# Nanobody mutations against a HigA family antidote protein

The target is an addiction module antidote protein of the HigA family, from Bacteroidota.

Target sequence: MSTYKVIGNDGRELRPAFPTHPGEVLEMELEARELKKSSFAMDLRMYPSHFSDILKGRRGISAAIALKLEKALGIDAAFWLRMQMDYDLAIERQKLVEA

Starting nanobody, numbered sequentially along the chain: QVQLQESGGGLVAAGGSLRLSCAASGNTFSIKTMGWYRQAPGKERELVASITIAGNTNYADSVKGRFTISRDNAKNTVYLAMASLKPEDTAVYYCAAASRYIPAGRPLPVSEVDYWGQGTQVTVSS

A model of the two together, with the target as the first chain:
């Protein structure tokens, strides 16, 4: 398969749409708030390795984790779950196209 | 591509209120941040308020306590409720949208705006 660049009307490179895993957003929030990943994981009573897997997109955000994030960050649990759902559906749709 | 359509501008007396709306249409699933900029004659366009799909808001100091930004995710519409309006608020108000996520405590920088509306005039008379 070949990779190519697509340039939009404003001259910016357009990239193929790919849904963002909620872990990427979470990592951005921690960085912006100057929160250490390992300390934050411990504050949530979560092993750092589990938390790292979420940030890297290897583990999803469950309802329980979403509620912990809501309490800790003030971002609705529903936001996290919707983003996880959008990601999961996009991955599964991609599998159907490739099958 | 995303199209932004502002509405709700007009002429209002000082101390009055106005509510702007901005509806996004097209391929809107990628939009992570929306906001309002304004530009008065002879001045640079400045951020007034922004809101993310996470609900995080950011306000210019000059409008804090008077303006409220909100979002209806189902309609892909953002609103700016403006109260206690002053003549200094007179400007063209532009809806802005960005596909990149802007975390809490950060304004939507003009360099990150991917889509602009055509603007709606707000005029506050003395």
């Amino acid at each position: 398969m070949s990779t190519y660049k697509v340039i939009g009307n404003d001259g910016r490179e357009l990239r193929p749409a790919f849904p963002t895993h909620p872990g990427e957003v979470l990592e951005m929030e921690l960085e912006a708030r100057e929160l250490k990943k390992s300390s934050f994981a411990m504050d949530l009573r979560m092993y750092p390795s589990h938390f790292s897997d979420i940030l890297k997109g290897r583990r999803g955000i469950s309802a329980a984790i979403a509620l912990k994030l809501e309490k800790a960050l003030g971002i609705d649990a529903a936001f996290w779950l919707r983003m996880q759902m959008d990601y999961d559906l996009a991955i599964e749709r991609q599998k159907l196209v490739e099958a | 591509q995303v199209q932004l359509q502002e509405s709700g501008g007009g002429l209002v007396a000082a101390g009055g209120s106005l509510r702007l709306s901005c509806a996004a249409s097209g391929n809107t699933f990628s939009i992570k941040t929306m906001g309002w900029y304004r530009q008065a004659p002879g001045k640079e366009r400045e951020l007034v308020a922004s809101i993310t799909i996470a609900g995080n808001t950011n306000y210019a100091d000059s409008v804090k306590g008077r303006f409220t930004i909100s979002r209806d995710n189902a309609k892909n519409t953002v609103y700016l409720a403006m109260a206690s309006l002053k003549p200094e608020d007179t400007a063209v108000y532009y809806c802005a949208a960005a596909s990149r996520y802007i975390p809490a405590g950060r304004p939507l920088p003009v360099s990150e705006v991917d889509y602009w509306g055509q603007g709606t005039q707000v005029t506050v008379s003395s």

All structures and binding outcomes here are predictions from modeled interfaces, not measurements.

## Trial 1: I53→M

I53→M, in CDR2, is predicted to weaken binding relative to the starting design, which remains the running best. The isoleucine rests against target F79, whereas the methionine variant cannot be placed reliably. Both residues are hydrophobic, so the compact, branched shape of isoleucine may matter.

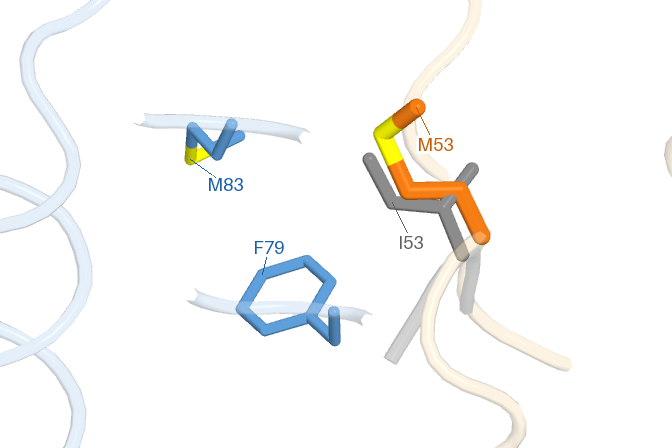
I53→M overlaid on the earlier pose near target F79 and M83, with the old side chain gray, the new one orange and target residues blue. Dashes in these pictures mark polar contacts in a single prediction; the text follows the consensus of the predictions, so the two can differ.

## Trial 2: Y101→R

Computed binding goes down sharply with Y101→R in CDR3. The tyrosine lies across helical target residues V25, M28 and E29 and hydrogen-bonds to E29. Arginine could in principle pair with that glutamate, but no dependable pose emerges, suggesting that charge cannot replace the ring's packing.

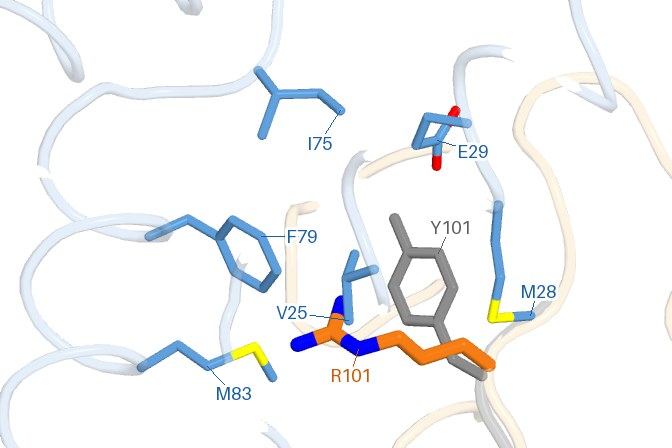
Y101→R overlaid on the earlier pose, with target V25, M28 and E29 among the residues drawn.

## Trial 3: D114→G

The CDR3 mutation D114→G is predicted to be deleterious. The aspartate only grazes target R12, and the variant's position on the target is uncertain. So slight a contact does not explain the loss, though glycine might loosen the loop.

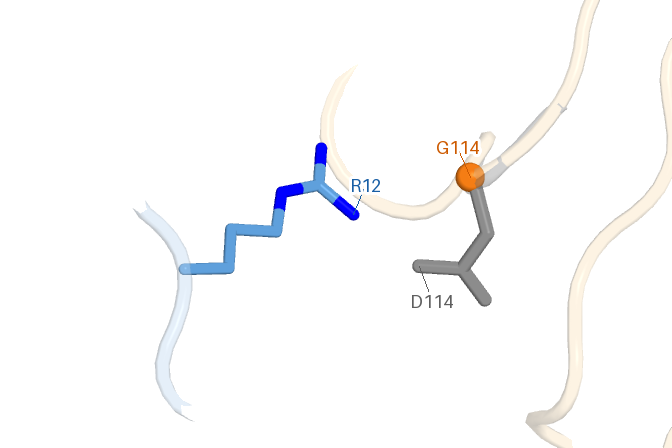
D114→G overlaid on the earlier pose beside target R12.

## Trial 4: A54→R

With A54→R in CDR2, predicted affinity is much lower. The alanine methyl group sits against target I75 and F79, and the arginine variant finds no convincing binding mode. A long, charged side chain probably fits poorly against this hydrophobic pair.

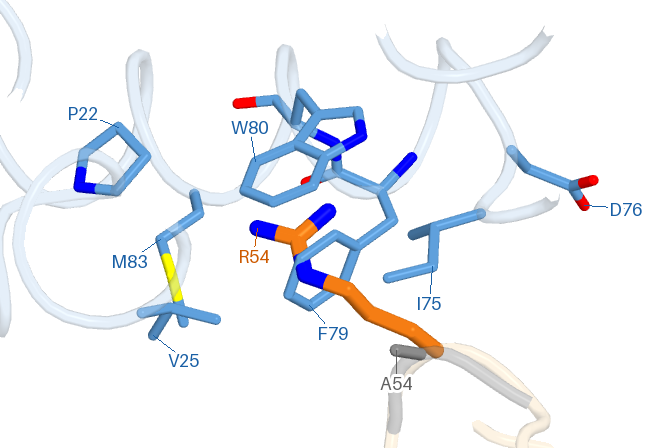
A54→R overlaid on the earlier pose among target residues including I75, F79 and W80.

## Trial 5: P103→I

The nanobody is predicted to bind worse with P103→I in CDR3. Proline contacts the target helix at M28, E29 and A32, while isoleucine leaves the docking unresolved. Its branched side chain may be too bulky so close to the helix.

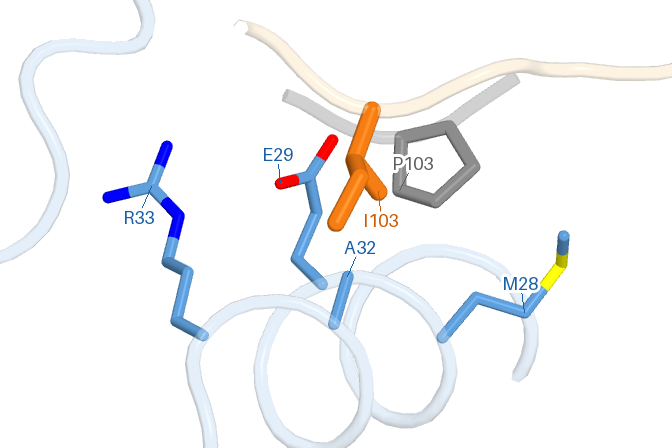
P103→I overlaid on the earlier pose beside target M28, E29, A32 and R33.

## Trial 6: T52→W

T52→W, in CDR2, lowers computed binding. The threonine has no consistent contact with the target, and the tryptophan variant yields no trustworthy complex. Lost contacts offer no explanation, but the large indole could disturb neighboring binder residues I53 and A54.

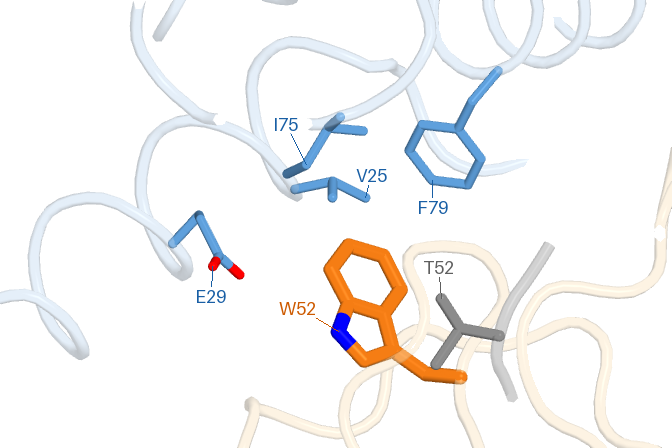
T52→W near target V25, E29, I75 and F79.

## Trial 7: P103→G

P103→G is predicted to be beneficial, and the variant replaces the starting design as the running best. Where proline lay against target M28, E29 and A32, glycine only brushes the last two, and the nanobody shifts. Binder A104 now packs against target A32 and R33, binder K32 moves from target M83 to M28, and binder I53 loses target F79.

Taken with the isoleucine result, this suggests that a small, flexible residue lets CDR3 settle more favorably on the helix.

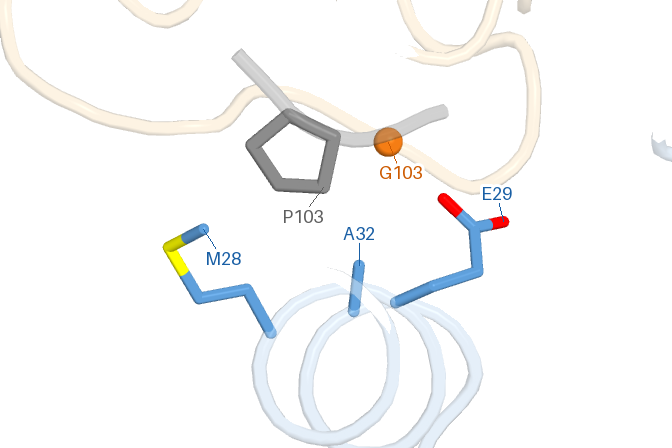
P103→G beside target M28, E29 and A32.

## Trial 8: K32→F

Computed binding goes up with K32→F in CDR1, which joins G103 in the running best. Lysine lay against target M28, and phenylalanine keeps that contact while also reaching target T20. Elsewhere, the backbone of binder F29 gains a hydrogen bond to T20, and binder I53 picks up target F79 and M83. An uncharged ring plausibly suits the methionine surface better and helps seat both loops.

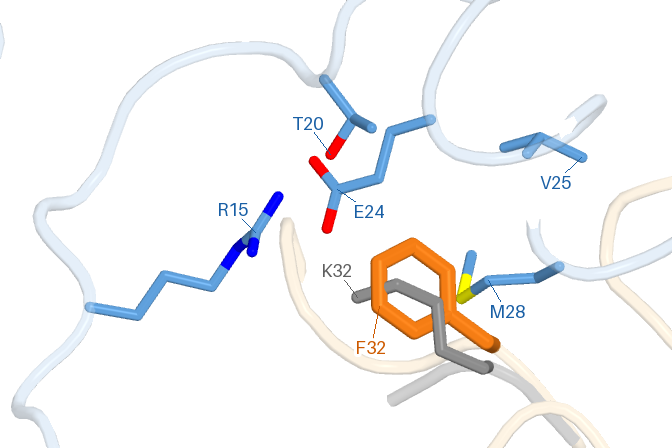
K32→F with target R15, T20, E24, V25 and M28.

## Trial 9: R106→A

R106→A, in CDR3, is predicted to weaken binding greatly. In the running best, the arginine hydrogen-bonds to the backbone of target A32 and forms a salt bridge with E34 in the adjoining loop. Alanine's side chain can do neither, and the modeled complex becomes unreliable, so this pair of polar contacts is a likely anchor.

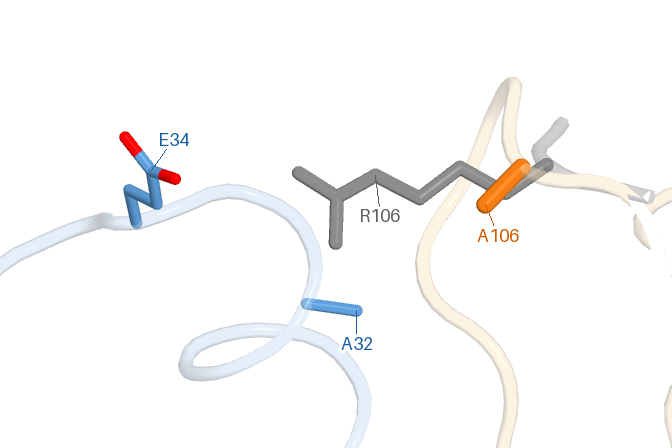
R106→A overlaid on the earlier pose near target A32 and E34.

## Trial 10: F29→L and Y101→S

Together, F29→L in CDR1 and Y101→S in CDR3 give much lower predicted affinity. F29 covers target A17, F18 and P19 and makes a backbone hydrogen bond to T20, while Y101 spans target V25, M28 and E29 and hydrogen-bonds to E29. The variant has no well-defined placement. Losing the tyrosine ring is a plausible cause given trial 2, but the two effects cannot be separated.

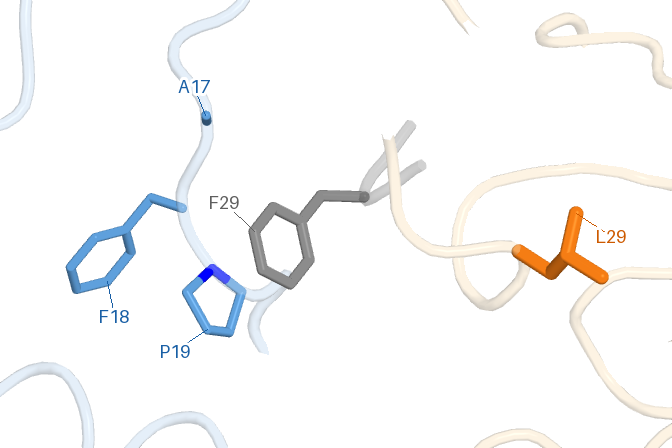
F29→L overlaid on the earlier pose beside target A17, F18 and P19.

## Trial 11: N56→Y

The CDR2 mutation N56→Y is predicted to be strongly deleterious. Asparagine donates a hydrogen bond to target E29, and with tyrosine the model settles on no clear arrangement. A rigid ring may be hard to accommodate beside this glutamate, which binder Y101 also engages.

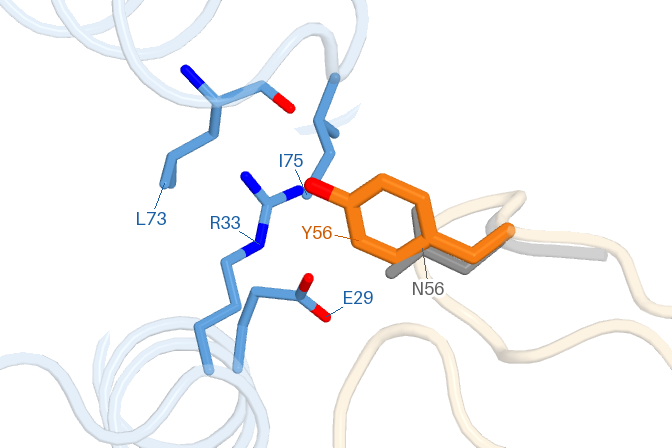
N56→Y overlaid on the earlier pose near target E29, R33, L73 and I75.

## Trial 12: I53→N and A104→G

A variant carrying I53→N in CDR2 and A104→G in CDR3 is predicted to bind far worse. I53 packs against target V25, F79 and M83, and A104 against target A32 and R33. The variant cannot be docked with assurance. Asparagine brings a polar amide to a hydrophobic patch and glycine removes a packing methyl group, so either or both could be responsible.

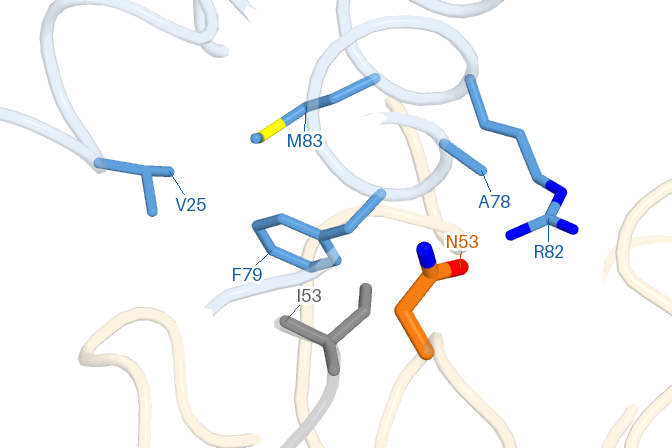
I53→N with target V25, A78, F79, R82 and M83.

## Trial 13: Y101→H

Y101→H brings computed binding down steeply. Histidine is aromatic and can form hydrogen bonds, yet it gives no credible pose. Being shorter and more polar than tyrosine, it probably cannot both cover target V25 and M28 and bond to E29. Arginine and serine also lack this combination of a broad ring and a distal hydroxyl.

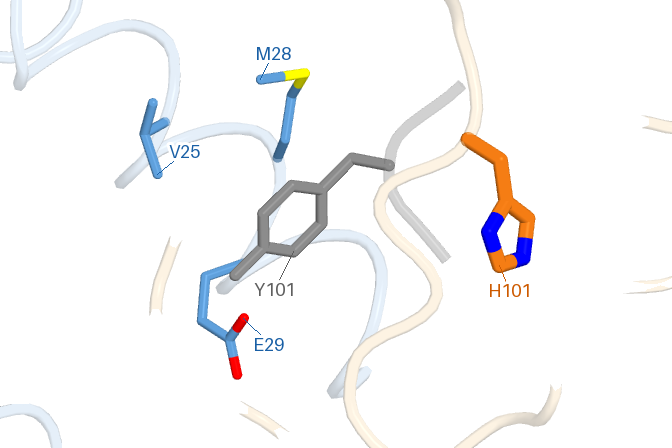
Y101→H overlaid on the earlier pose beside target V25, M28 and E29.

## Trial 14: F29→L and A54→R

Pairing F29→L with A54→R is predicted to weaken binding severely. Beforehand, F29 engages the target stretch from A17 to T20, and A54 meets target I75 and F79. Afterward, the binding mode is undetermined. A54→R alone caused a large predicted loss in the starting design and could account for this one, leaving the leucine's effect unknown.

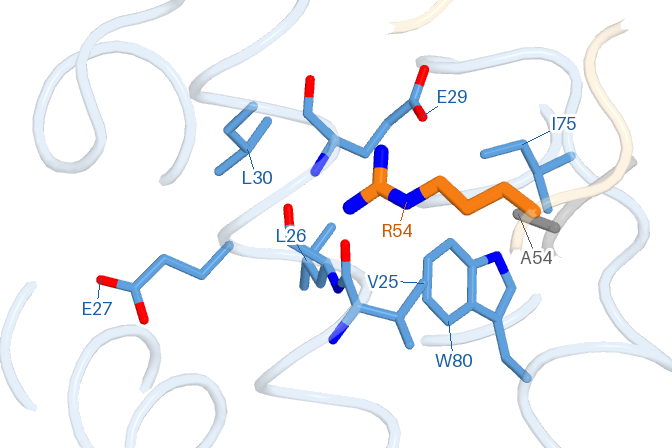
A54→R overlaid on the earlier pose among target residues including V25, E29, I75 and W80.

## Trial 15: F29→T and R100→K

Predicted affinity is higher with F29→T in CDR1 and R100→K in CDR3, and both enter the running best alongside F32 and G103. Threonine keeps the contact with target A17 but gives up F18, P19 and the backbone hydrogen bond to T20. Neither arginine nor lysine at binder position 100 touches the target consistently.

The contacts do not explain the gain, and neither mutation can be credited alone. A large ring at position 29 does appear dispensable in this setting.

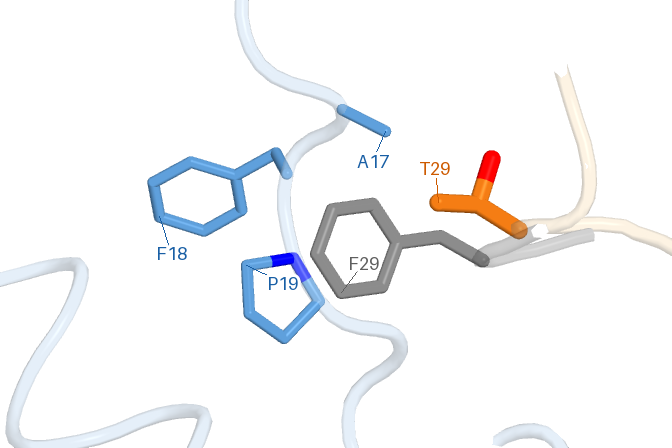
F29→T beside target A17, F18 and P19.

## Trial 16: N27→R

N27→R, in CDR1, is predicted to be neutral and is not carried forward. Asparagine just skims target A17, and arginine forms no lasting contact. This position seems to lie at the rim of the interface, with little to gain or lose.

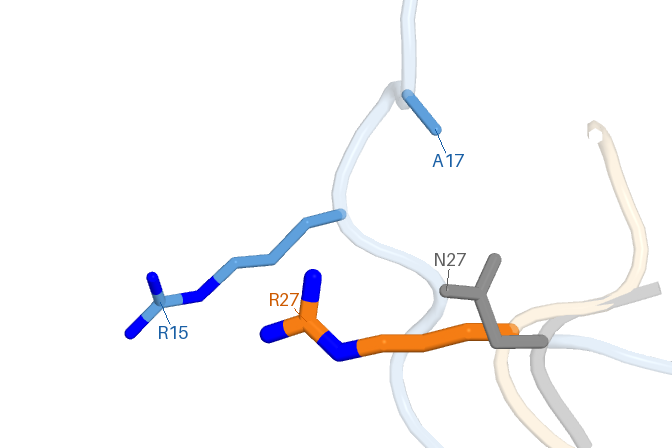
N27→R near target R15 and A17.

## Trial 17: N56→R

Computed binding is about unchanged by N56→R, so the running best keeps its asparagine, which by now only lightly touches target E29, R33 and I75. Arginine packs against E29 and I75 and hydrogen-bonds to the backbone of target G74, but also comes close to the positively charged R33. Repulsion may offset the added contacts. Flexibility could explain why arginine is tolerated where tyrosine is not, although the two were tried in different backgrounds.

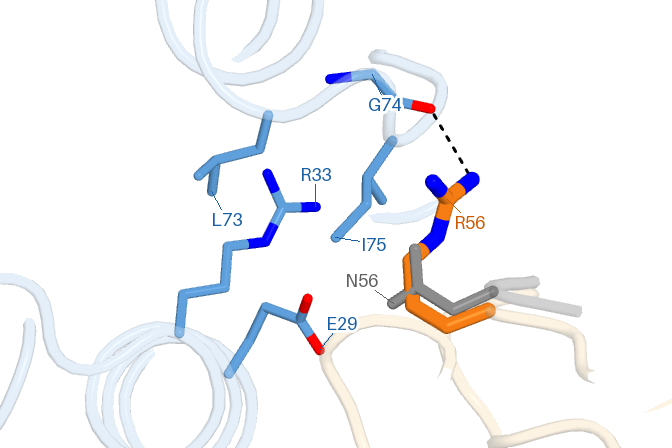
N56→R with target E29, R33, L73, G74 and I75.

## Trial 18: N56→R and S111→E

With N56→R and the CDR3 mutation S111→E, the nanobody is predicted to bind about as well as the running best, and neither is retained. R56 again trades the asparagine's light contacts for packing on target E29 and I75 and a hydrogen bond to the G74 backbone, still near R33. Binder position 111 makes no steady target contact as serine or glutamate, consistent with the added charge having little effect.

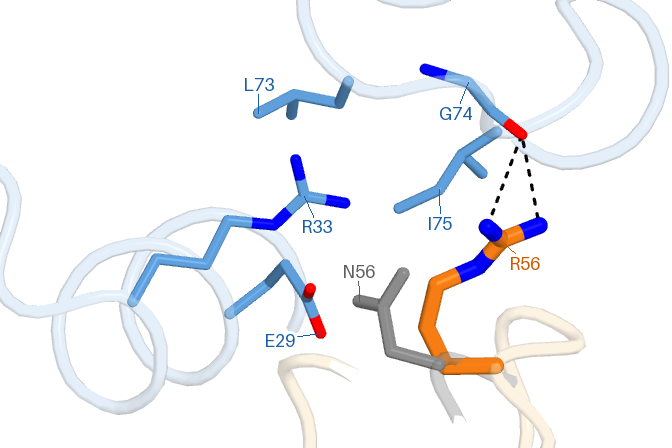
N56→R in the double mutant, with target E29, R33, L73, G74 and I75.

## The best design

The best design overall comes from trial 15 and carries F29→T, K32→F, R100→K and P103→G. It is predicted to bind far better than the starting nanobody, with moderate confidence in the modeled interface.

Final sequence: QVQLQESGGGLVAAGGSLRLSCAASGNTTSIFTMGWYRQAPGKERELVASITIAGNTNYADSVKGRFTISRDNAKNTVYLAMASLKPEDTAVYYCAAASKYIGAGRPLPVSEVDYWGQGTQVTVSS

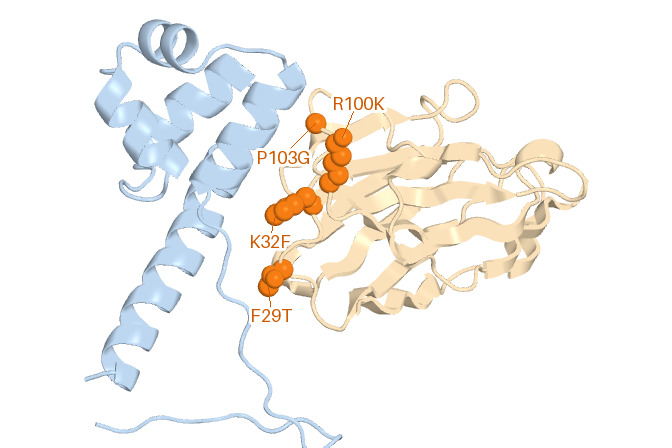
The whole final complex, with the target pale blue, the binder pale orange and side chains that differ from the start shown as orange spheres.

## What the predictions favor against this target

The interface centers on the target's helical surface from V25 to R33 and the adjacent hydrophobic residues I75, F79 and M83. In CDR3, the predictions favor tyrosine at 101 to cover target V25 and M28 and hydrogen-bond to E29. They also favor arginine at 106 to engage the target's A32 backbone and E34. Between these, glycine is preferred at 103, while A104 packs against target A32 and R33 and bonds to E29 through its backbone.

In CDR2, the models favor compact hydrophobic residues: isoleucine at 53 against target V25, F79 and M83, and alanine at 54 against I75 and F79. In CDR1, they prefer phenylalanine to lysine at 32, against target T20 and M28. Threonine suffices at 29, though it was tried only with K100, and binder positions 27 and 111 tolerate the charged residues tried.

The predictions argue against replacing binder Y101, R106 or I53, and against tryptophan at 52, arginine at 54, tyrosine at 56, isoleucine at 103 and glycine at 114. Extra contacts alone are no guarantee of higher computed affinity, particularly when they bring a positive charge near target R33.